Scientist: The target is Engulfment and cell motility protein 2-like: MPPPPPPPDIVKVAVEWPGANAQLLEFDQKRPLVSIIKEVCDGWSLPNPEYYTLRYADGAQLYITEQTRGDIKNGTILQLAVSPVGLG
The starting nanobody is: QVQLVESGGGLVQAGDSLRLSCAASGRTSSLFSMAWFRQAPGKEREFVAAIRWRGGFTYYADSVRGRFTISKDNAKNTVNLRMNSLKSEDTAIYYCAANEVYSILAILDSNGKKYWGQGTQVTVSS

Co-folded model of the target and the binder:
């Protein structure tokens, strides 16, 4: 069986936030994650993008890190969430 | 199996509002999302709006954002589309769809495994 093709550098995703219209965006694997998060926050006029991160919208709701971002597939649904890092 | 029945279509004037409803019956617990698509004469069926069954997150085509509102009534297993500021280009048959697949592509794409209603005509005269 032939190997699967390499994952694309740009994938189409949706990002959800409670009470807001979901945003559709291109997730560029070459952009810093913090830059993508800022773009998402700007789309909903949310200040302080450093307080947020992305997670999968599925039942496990795993957080996206620089190490795991490459696993995101075209068509993935993500959610913006308050970052667990820095909890007091 | 899921069955979908649309209602609420009709003839209206530009600028008017209209509410479409879609009642879902059968095995609705397996649904991931419900959506409205529309098809104008000579055009392909296009996505209008969707709502996730759990969580109620909403998705809109750019052409209807700010004018249309999708909502659901869990008690009645009904999804509604409130259409404000209607334009002649909104004239189409509106189809309710239900989807069991977890993916944005399954939400937005009219091609794929979906349950479909019969459609309801919306005509906007200028």
């Amino acid at each position: 069986m032939p190997p699967p093709p390499p994952p694309p550098d740009i994938v189409k995703v949706a990002v959800e936030w409670p009470g807001a219209n979901a945003q559709l965006l291109e997730f560029d694997q070459k952009r810093p994650l913090v830059s993508i998060i800022k773009e998402v926050c700007d789309g909903w006029s949310l200040p302080n993008p450093e307080y947020y991160t992305l997670r999968y919208a599925d039942g496990a709701q795993l957080y996206i890190t620089e190490q795991t971002r490459g696993d995101i597939k075209n068509g993935t649904i993500l959610q913006l969430a308050v970052s667990p890092v820095g909890l007091g | 199996q899921v069955q979908l029945v649309e209602s609420g279509g009709g003839l209206v004037q530009a600028g008017d509002s209209l509410r479409l409803s879609c009642a879902a019956s059968g095995r609705t617990s397996s649904l991931f999302s419900m959506a409205w698509f529309r098809q104008a004469p000579g055009k392909e069926r296009e996505f209008v709006a969707a709502i996730r069954w759990r969580g109620g997150f909403t998705y809109y085509a750019d052409s209807v954002r700010g004018r249309f509102t999708i909502s659901k009534d869990n008690a009645k297993n009904t999804v509604n589309l409130r259409m404000n500021s209607l334009k002649s280009e909104d004239t189409a048959i509106y189809y309710c769809a239900a989807n069991e697949v977890y993916s944005i592509l399954a939400i937005l794409d009219s091609n794929g495994k979906k349950y479909w209603g019969q459609g309801t005509q919306v005509t906007v005269s200028s």
All structures and binding effects here are computed rather than measured.

The first step is Leu108Asp in the binder's CDR3, numbering sequentially along the chain. What happens?

Colleague: Predicted binding is weaker. Neither version has a reliable pose, so contacts cannot explain the cost of trading a hydrophobic side chain for a charge. The start remains the working design.

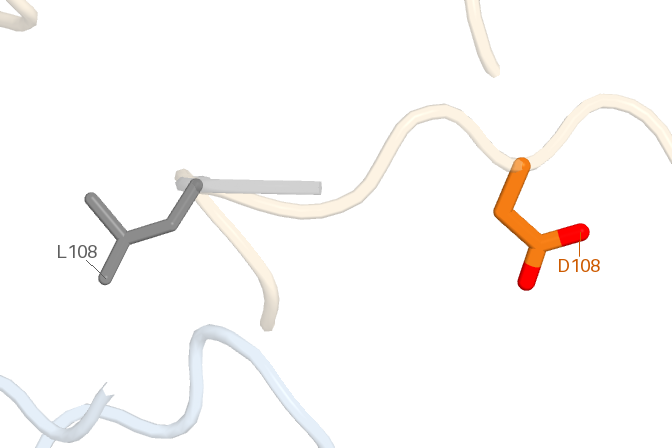
Leu108Asp, with the old binder laid onto the new pose: old side chains are gray, new ones orange and target residues blue, though none is close enough to draw here. Throughout, dashed lines are the polar contacts of just the one model drawn; the discussion ignores those that don't recur across predictions.

Scientist: What about Leu108Ala?

Colleague: That is also expected to hurt. Alanine stays nonpolar but loses most of leucine's bulk. The pose remains too uncertain to interpret, and Leu108 stays.

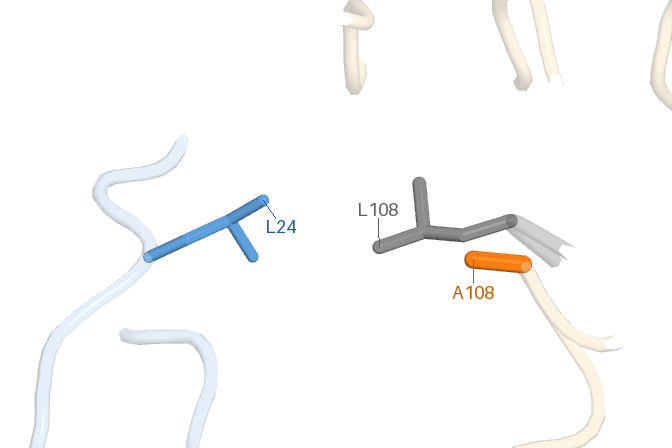
Leu108Ala beside target Leu24.

Scientist: And Ser103Asn, in the same loop?

Colleague: It is predicted to boost binding. A defined pose emerges, with Asn103 hydrogen-bonding to the backbone of target Asn74 and resting against Gly75. The longer amide may reach that backbone more easily than serine's hydroxyl. Asn103 enters the working design.

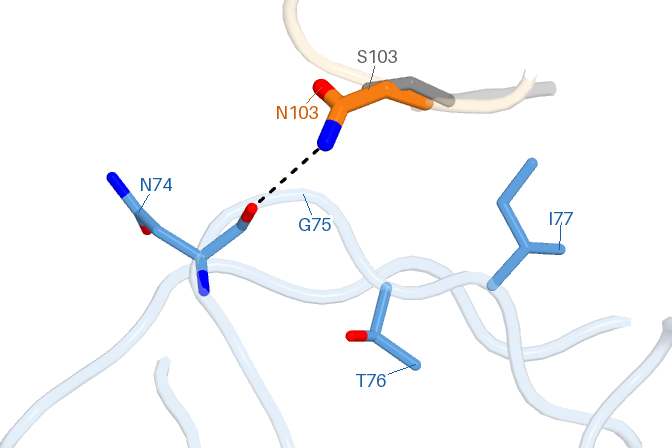
Ser103Asn with target Asn74, Gly75, Thr76 and Ile77.

Scientist: How does Phe32Tyr + Phe57Tyr + Tyr102Arg fare?

Colleague: The combination is more likely to bind, by the model, and all three carry forward. In CDR1, residue 32 keeps its contact with target Ile77. In CDR2, residue 57 still lies against target Glu16 and adds Trp17. In CDR3, Tyr102 touches target Ala57, Asp58 and Ile77 and bonds to Asp58's backbone, whereas arginine finds no lasting partner. This step alone cannot assign the credit.

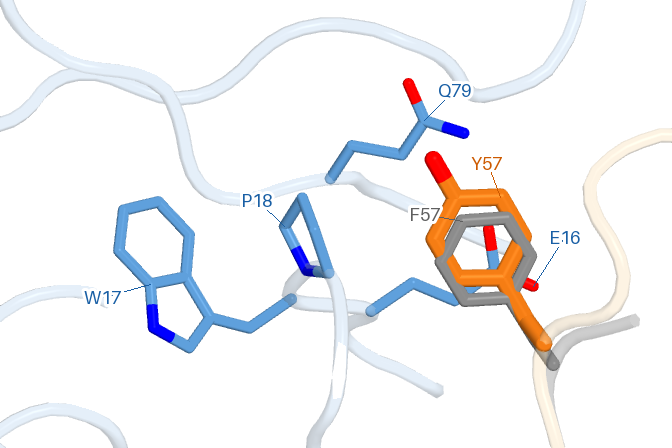
Phe57Tyr with target Glu16, Trp17, Pro18 and Gln79.

Scientist: What does Tyr32Glu do?

Colleague: Predicted binding is much weaker. The ring lies against target Ile77, and with glutamate the binder has no dependable pose. A carboxylate is probably a poor partner for that hydrophobic side chain. Tyr32 stays.

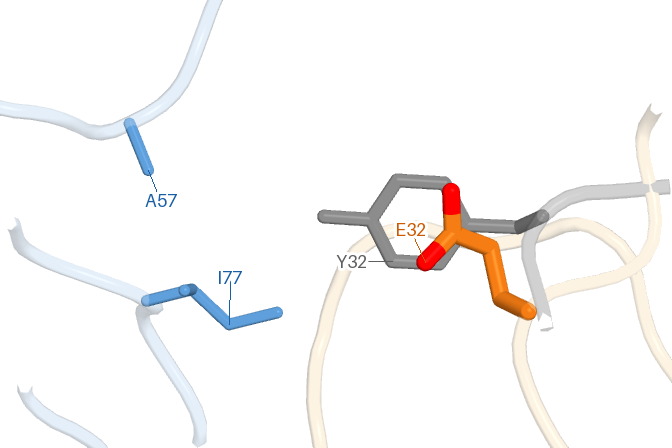
Tyr32Glu with target Ala57 and Ile77.

Scientist: And Tyr59Ser, in CDR2?

Colleague: It is expected to hurt badly. Tyr59 covers target Ala14, Glu16, Ala22 and Leu24 and hydrogen-bonds to Glu16. With serine, the pose becomes uncertain. A hydroxyl alone seems insufficient without the ring to position it and cover the nonpolar patch.

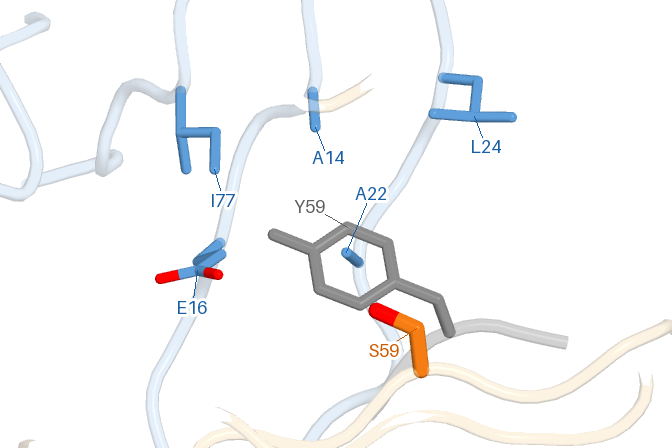
Tyr59Ser with target Ala14, Glu16, Ala22, Leu24 and Ile77.

Scientist: What about Arg52Ser, also in CDR2?

Colleague: That is predicted to diminish binding sharply. Arg52 forms a salt bridge with target Glu16. Serine has neither the charge nor the reach, which may be why the binder no longer settles into a clear position.

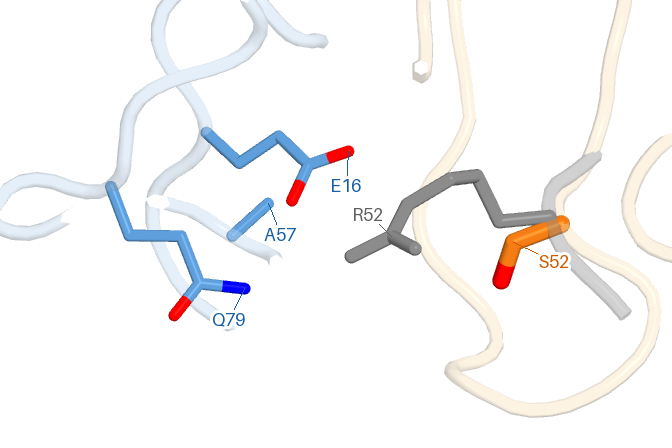
Arg52Ser laid onto the earlier pose, with target Glu16, Ala57 and Gln79.

Scientist: And Arg52Phe + Tyr59Arg + Leu108Pro together?

Colleague: The model makes that design far less likely to bind. It removes Arg52's salt bridge, Tyr59's ring and Leu108's contact with target Leu24, and no reliable pose remains. Proline could also strain CDR3, but the effects cannot be separated. The working design is unchanged.

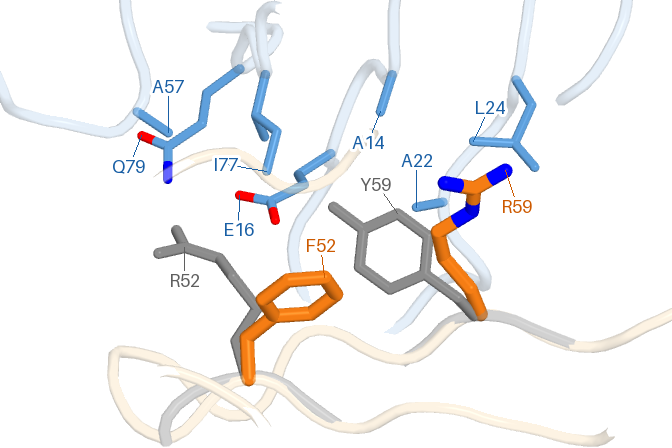
Tyr59Arg and Arg52Phe laid onto the earlier pose, with target residues including Ala14, Glu16, Ala22 and Leu24.

Scientist: How does Tyr57Val compare?

Colleague: Predicted binding is weaker. Valine still touches target Glu16 but exchanges Trp17 for Ala22, while binder Leu105 loses target Lys12. A short, branched side chain apparently cannot span the surface that the ring covers.

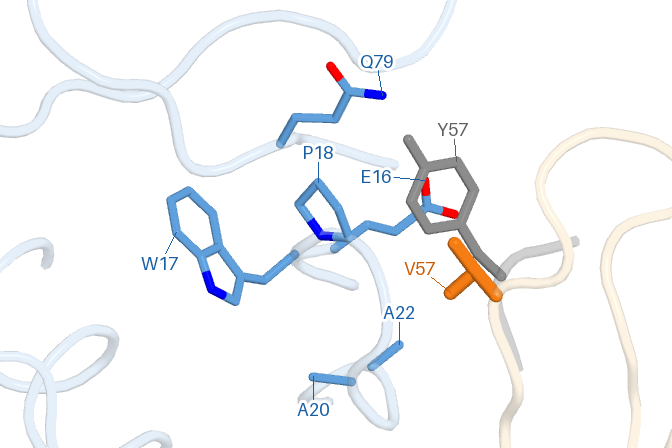
Tyr57Val with target residues including Glu16, Trp17 and Ala22.

Scientist: What if the amide gets longer, with Asn103Gln?

Colleague: That is expected to hurt. Asparagine here bonds to the backbones of target Asn74 and Gly75. Glutamine still touches Gly75 but bonds only to Asn74. Binder Ile104 also loses target Ile77, and binder Leu105 loses target Lys12 and Asn74, suggesting that the extra methylene displaces the loop. Asn103 stays.

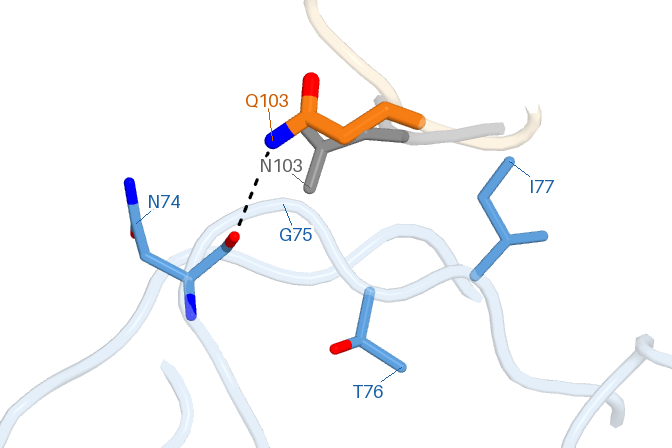
Asn103Gln with target Asn74, Gly75, Thr76 and Ile77.

Scientist: And Tyr57Lys?

Colleague: It is predicted to diminish binding. Lysine keeps touching target Glu16 and replaces the ring's packing against Trp17 with hydrogen bonds to the Trp17 and Ala20 backbones. However, binder Thr58 loses its bonds to target Asn21 and Ala22, and binder Tyr59 loses target Ala14. The new bonds seem to come at the neighbours' expense.

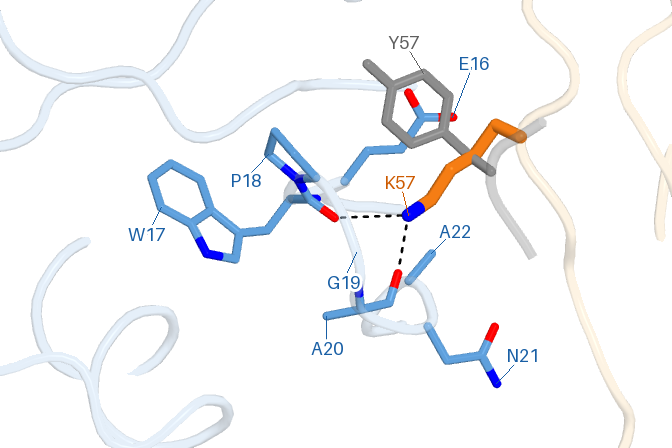
Tyr57Lys with the target stretch from Glu16 to Ala22.

Scientist: What does Leu108Trp do?

Colleague: Binding becomes much less likely, by the model. Leucine rests against target Leu24, while tryptophan leaves the pose unresolved, perhaps through crowding. Together with the earlier aspartate and alanine results, this suggests a preference for a medium-sized hydrophobic side chain.

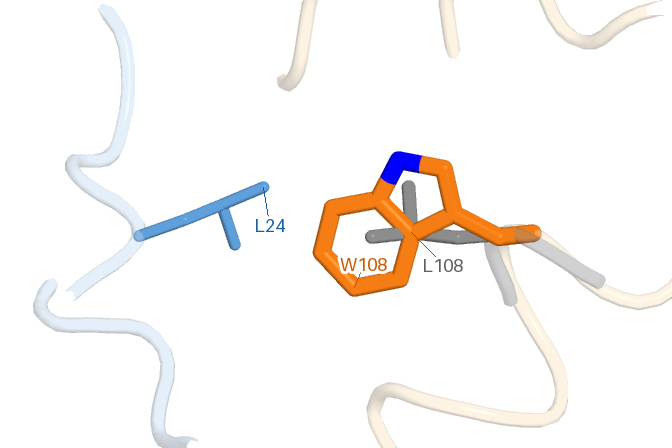
Leu108Trp beside target Leu24.

Scientist: How about Ile104Val, in CDR3?

Colleague: Predicted binding is stronger, and Val104 joins the working design. It keeps isoleucine's contacts with target Ala14, Gly75 and Ile77, including the backbone-to-backbone bond with Gly75, but gives up Leu24. The smaller side chain may fit more comfortably, though the contacts alone do not explain the gain.

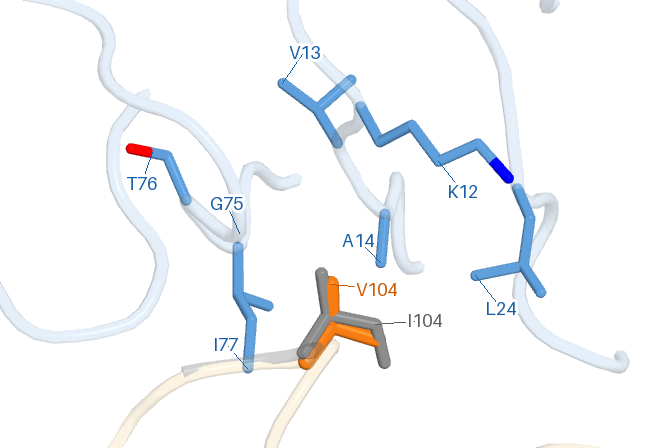
Ile104Val with target residues including Ala14, Leu24, Gly75 and Ile77.

Scientist: And Thr58Leu, in CDR2?

Colleague: It is expected to help, and it carries forward. Threonine's hydrogen bond to target Asn21 gives way to leucine's packing against Gly19, while the backbone pairing with Ala22 persists. The backbone of binder Tyr60, in the framework, now bonds to Asn21, plausibly compensating for the lost hydroxyl.

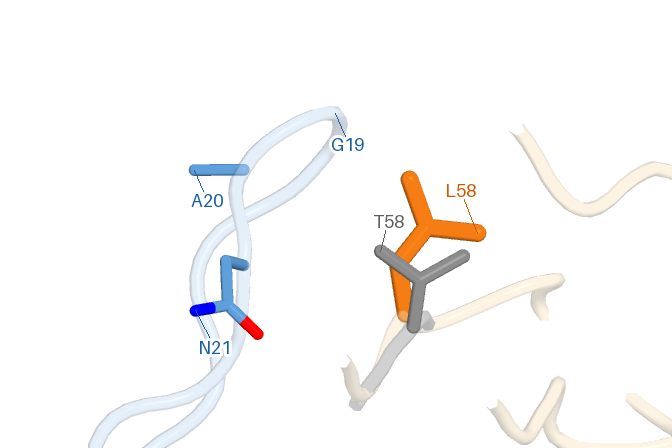
Thr58Leu with target Gly19, Ala20 and Asn21.

Scientist: What happens with Tyr57Arg?

Colleague: Predicted binding is far weaker. In the working design, Tyr57 lies against target Glu16, Trp17 and Pro18 and hydrogen-bonds to Gln79. Arginine gains a salt bridge to Glu16 but loses Trp17 and Gln79, and binder Leu58 loses target Gly19. Charge pairing apparently cannot replace the ring's fit.

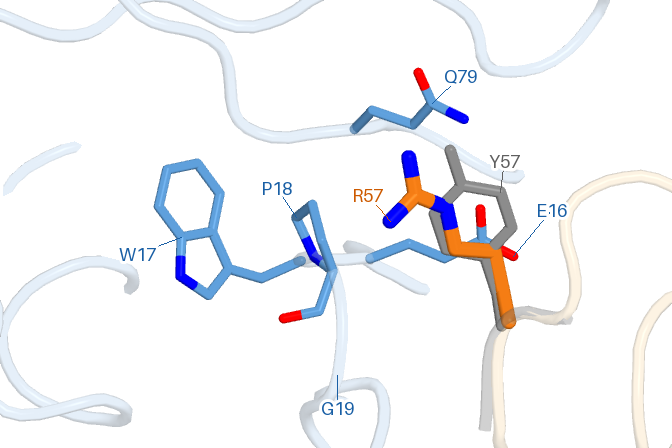
Tyr57Arg with target Glu16, Trp17, Pro18, Gly19 and Gln79.

Scientist: And Leu105Glu, in CDR3?

Colleague: Predicted binding is essentially unchanged. Leucine contacts target Lys12, Asn74 and Gly75, whereas glutamate only grazes Asn74. Binder Asn103 loses its bond to Asn74, while binder Tyr57 gains packing against target Gln79. Leucine's contacts seem dispensable or offset, but the working design keeps it.

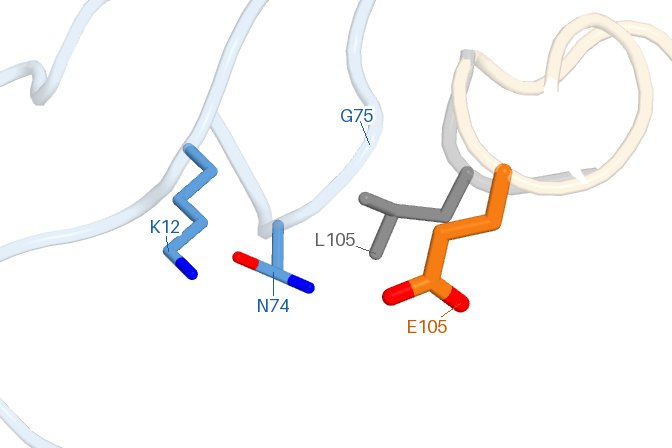
Leu105Glu with target Lys12, Asn74 and Gly75.

Scientist: What about reversing an earlier substitution with Arg102Tyr?

Colleague: That is expected to hurt. Arginine only brushes target Asp58, while tyrosine packs against Ala57, Asp58 and Ile77 and bonds to Ile77's backbone. Yet binder Tyr32 loses its hydrogen bond and packing with Asp58, and binder Leu105 loses target Lys12. The tyrosines may compete for the same patch, so richer contacts at one position need not help overall. Arg102 stays.

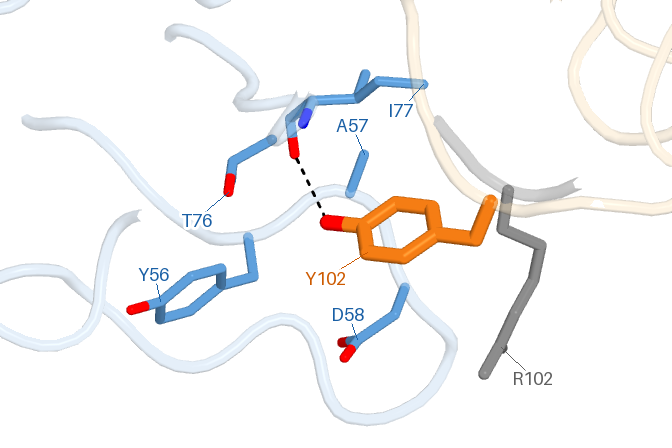
Arg102Tyr with target Tyr56, Ala57, Asp58, Thr76 and Ile77.

Scientist: How does Arg52Gly fare?

Colleague: It is predicted to diminish binding greatly. Arg52 now forms salt bridges with target Glu16 and Asp58, and glycine leaves no trustworthy pose. As with serine, losing the long, positive side chain is the likely cause.

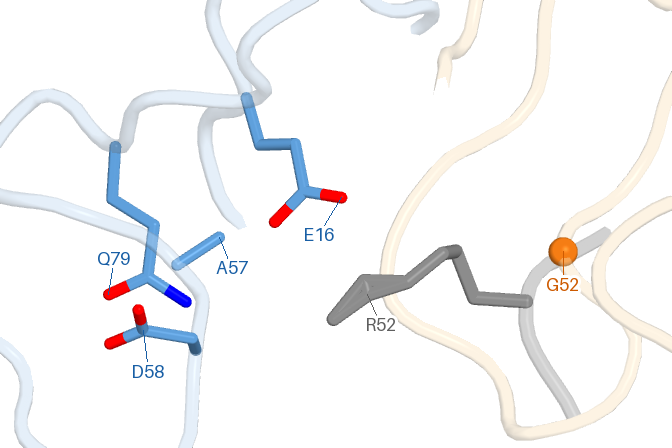
Arg52Gly with target Glu16, Ala57, Asp58 and Gln79.

Scientist: And Tyr57Thr?

Colleague: By the model, it is much less likely to bind. Threonine touches target Glu16 and Ala22 but misses Trp17, Pro18 and Gln79. Binder Leu58 and Tyr59 lose their packing against target Gly19 and Glu16, respectively, and binder Tyr60 loses its bond to Asn21. The ring may help seat this whole stretch.

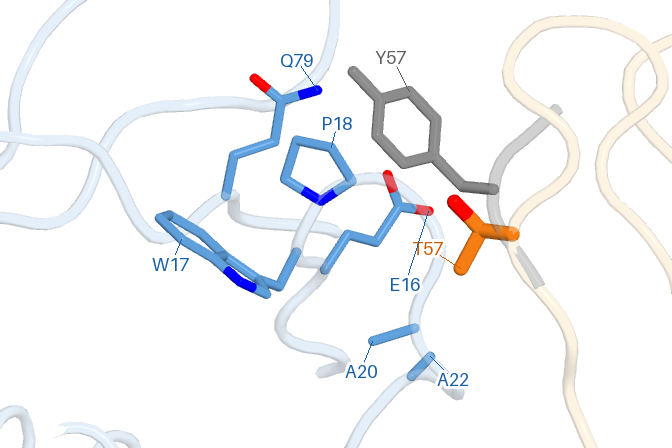
Tyr57Thr with target residues including Glu16, Trp17, Pro18, Ala22 and Gln79.

Scientist: Which design comes out best overall?

Colleague: The one carrying Phe32Tyr + Phe57Tyr + Thr58Leu + Tyr102Arg + Ser103Asn + Ile104Val. Its predicted binding is far stronger than the start's, and its interface is modelled with confidence.
Its sequence is: QVQLVESGGGLVQAGDSLRLSCAASGRTSSLYSMAWFRQAPGKEREFVAAIRWRGGYLYYADSVRGRFTISKDNAKNTVNLRMNSLKSEDTAIYYCAANEVRNVLAILDSNGKKYWGQGTQVTVSS

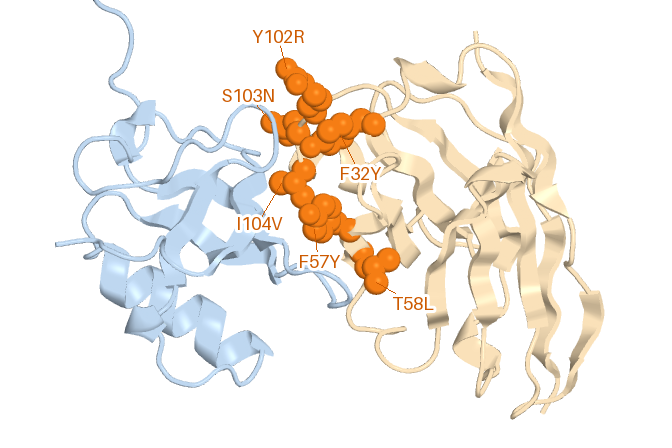
The final complex, with the target pale blue, the binder pale orange and side chains that differ from the start as orange spheres.

Scientist: So what does this target want from a binder?

Colleague: In CDR2, the predictions favor a long, positive Arg52 facing target Glu16 and Asp58, a tyrosine at 57 along target Glu16 to Pro18, and another at 59 over target Ala14, Ala22 and Leu24. Between the tyrosines, leucine is preferred to threonine, its backbone paired with target Ala22. In CDR1, Tyr32 offers a ring to target Ile77 and a hydrogen bond to Asp58.

In CDR3, they favor compact Asn103 and Val104 against the backbone of target Asn74 and Gly75, and a medium-sized hydrophobic Leu108 against target Leu24. Position 105 tolerates glutamate, and 102 does better with arginine than tyrosine.

They argue against shortening Arg52, removing the rings at 32, 57 or 59, lengthening Asn103, or making 108 tiny, acidic or bulky. Even a new hydrogen bond or salt bridge can accompany weaker predicted binding when neighbouring residues lose their contacts.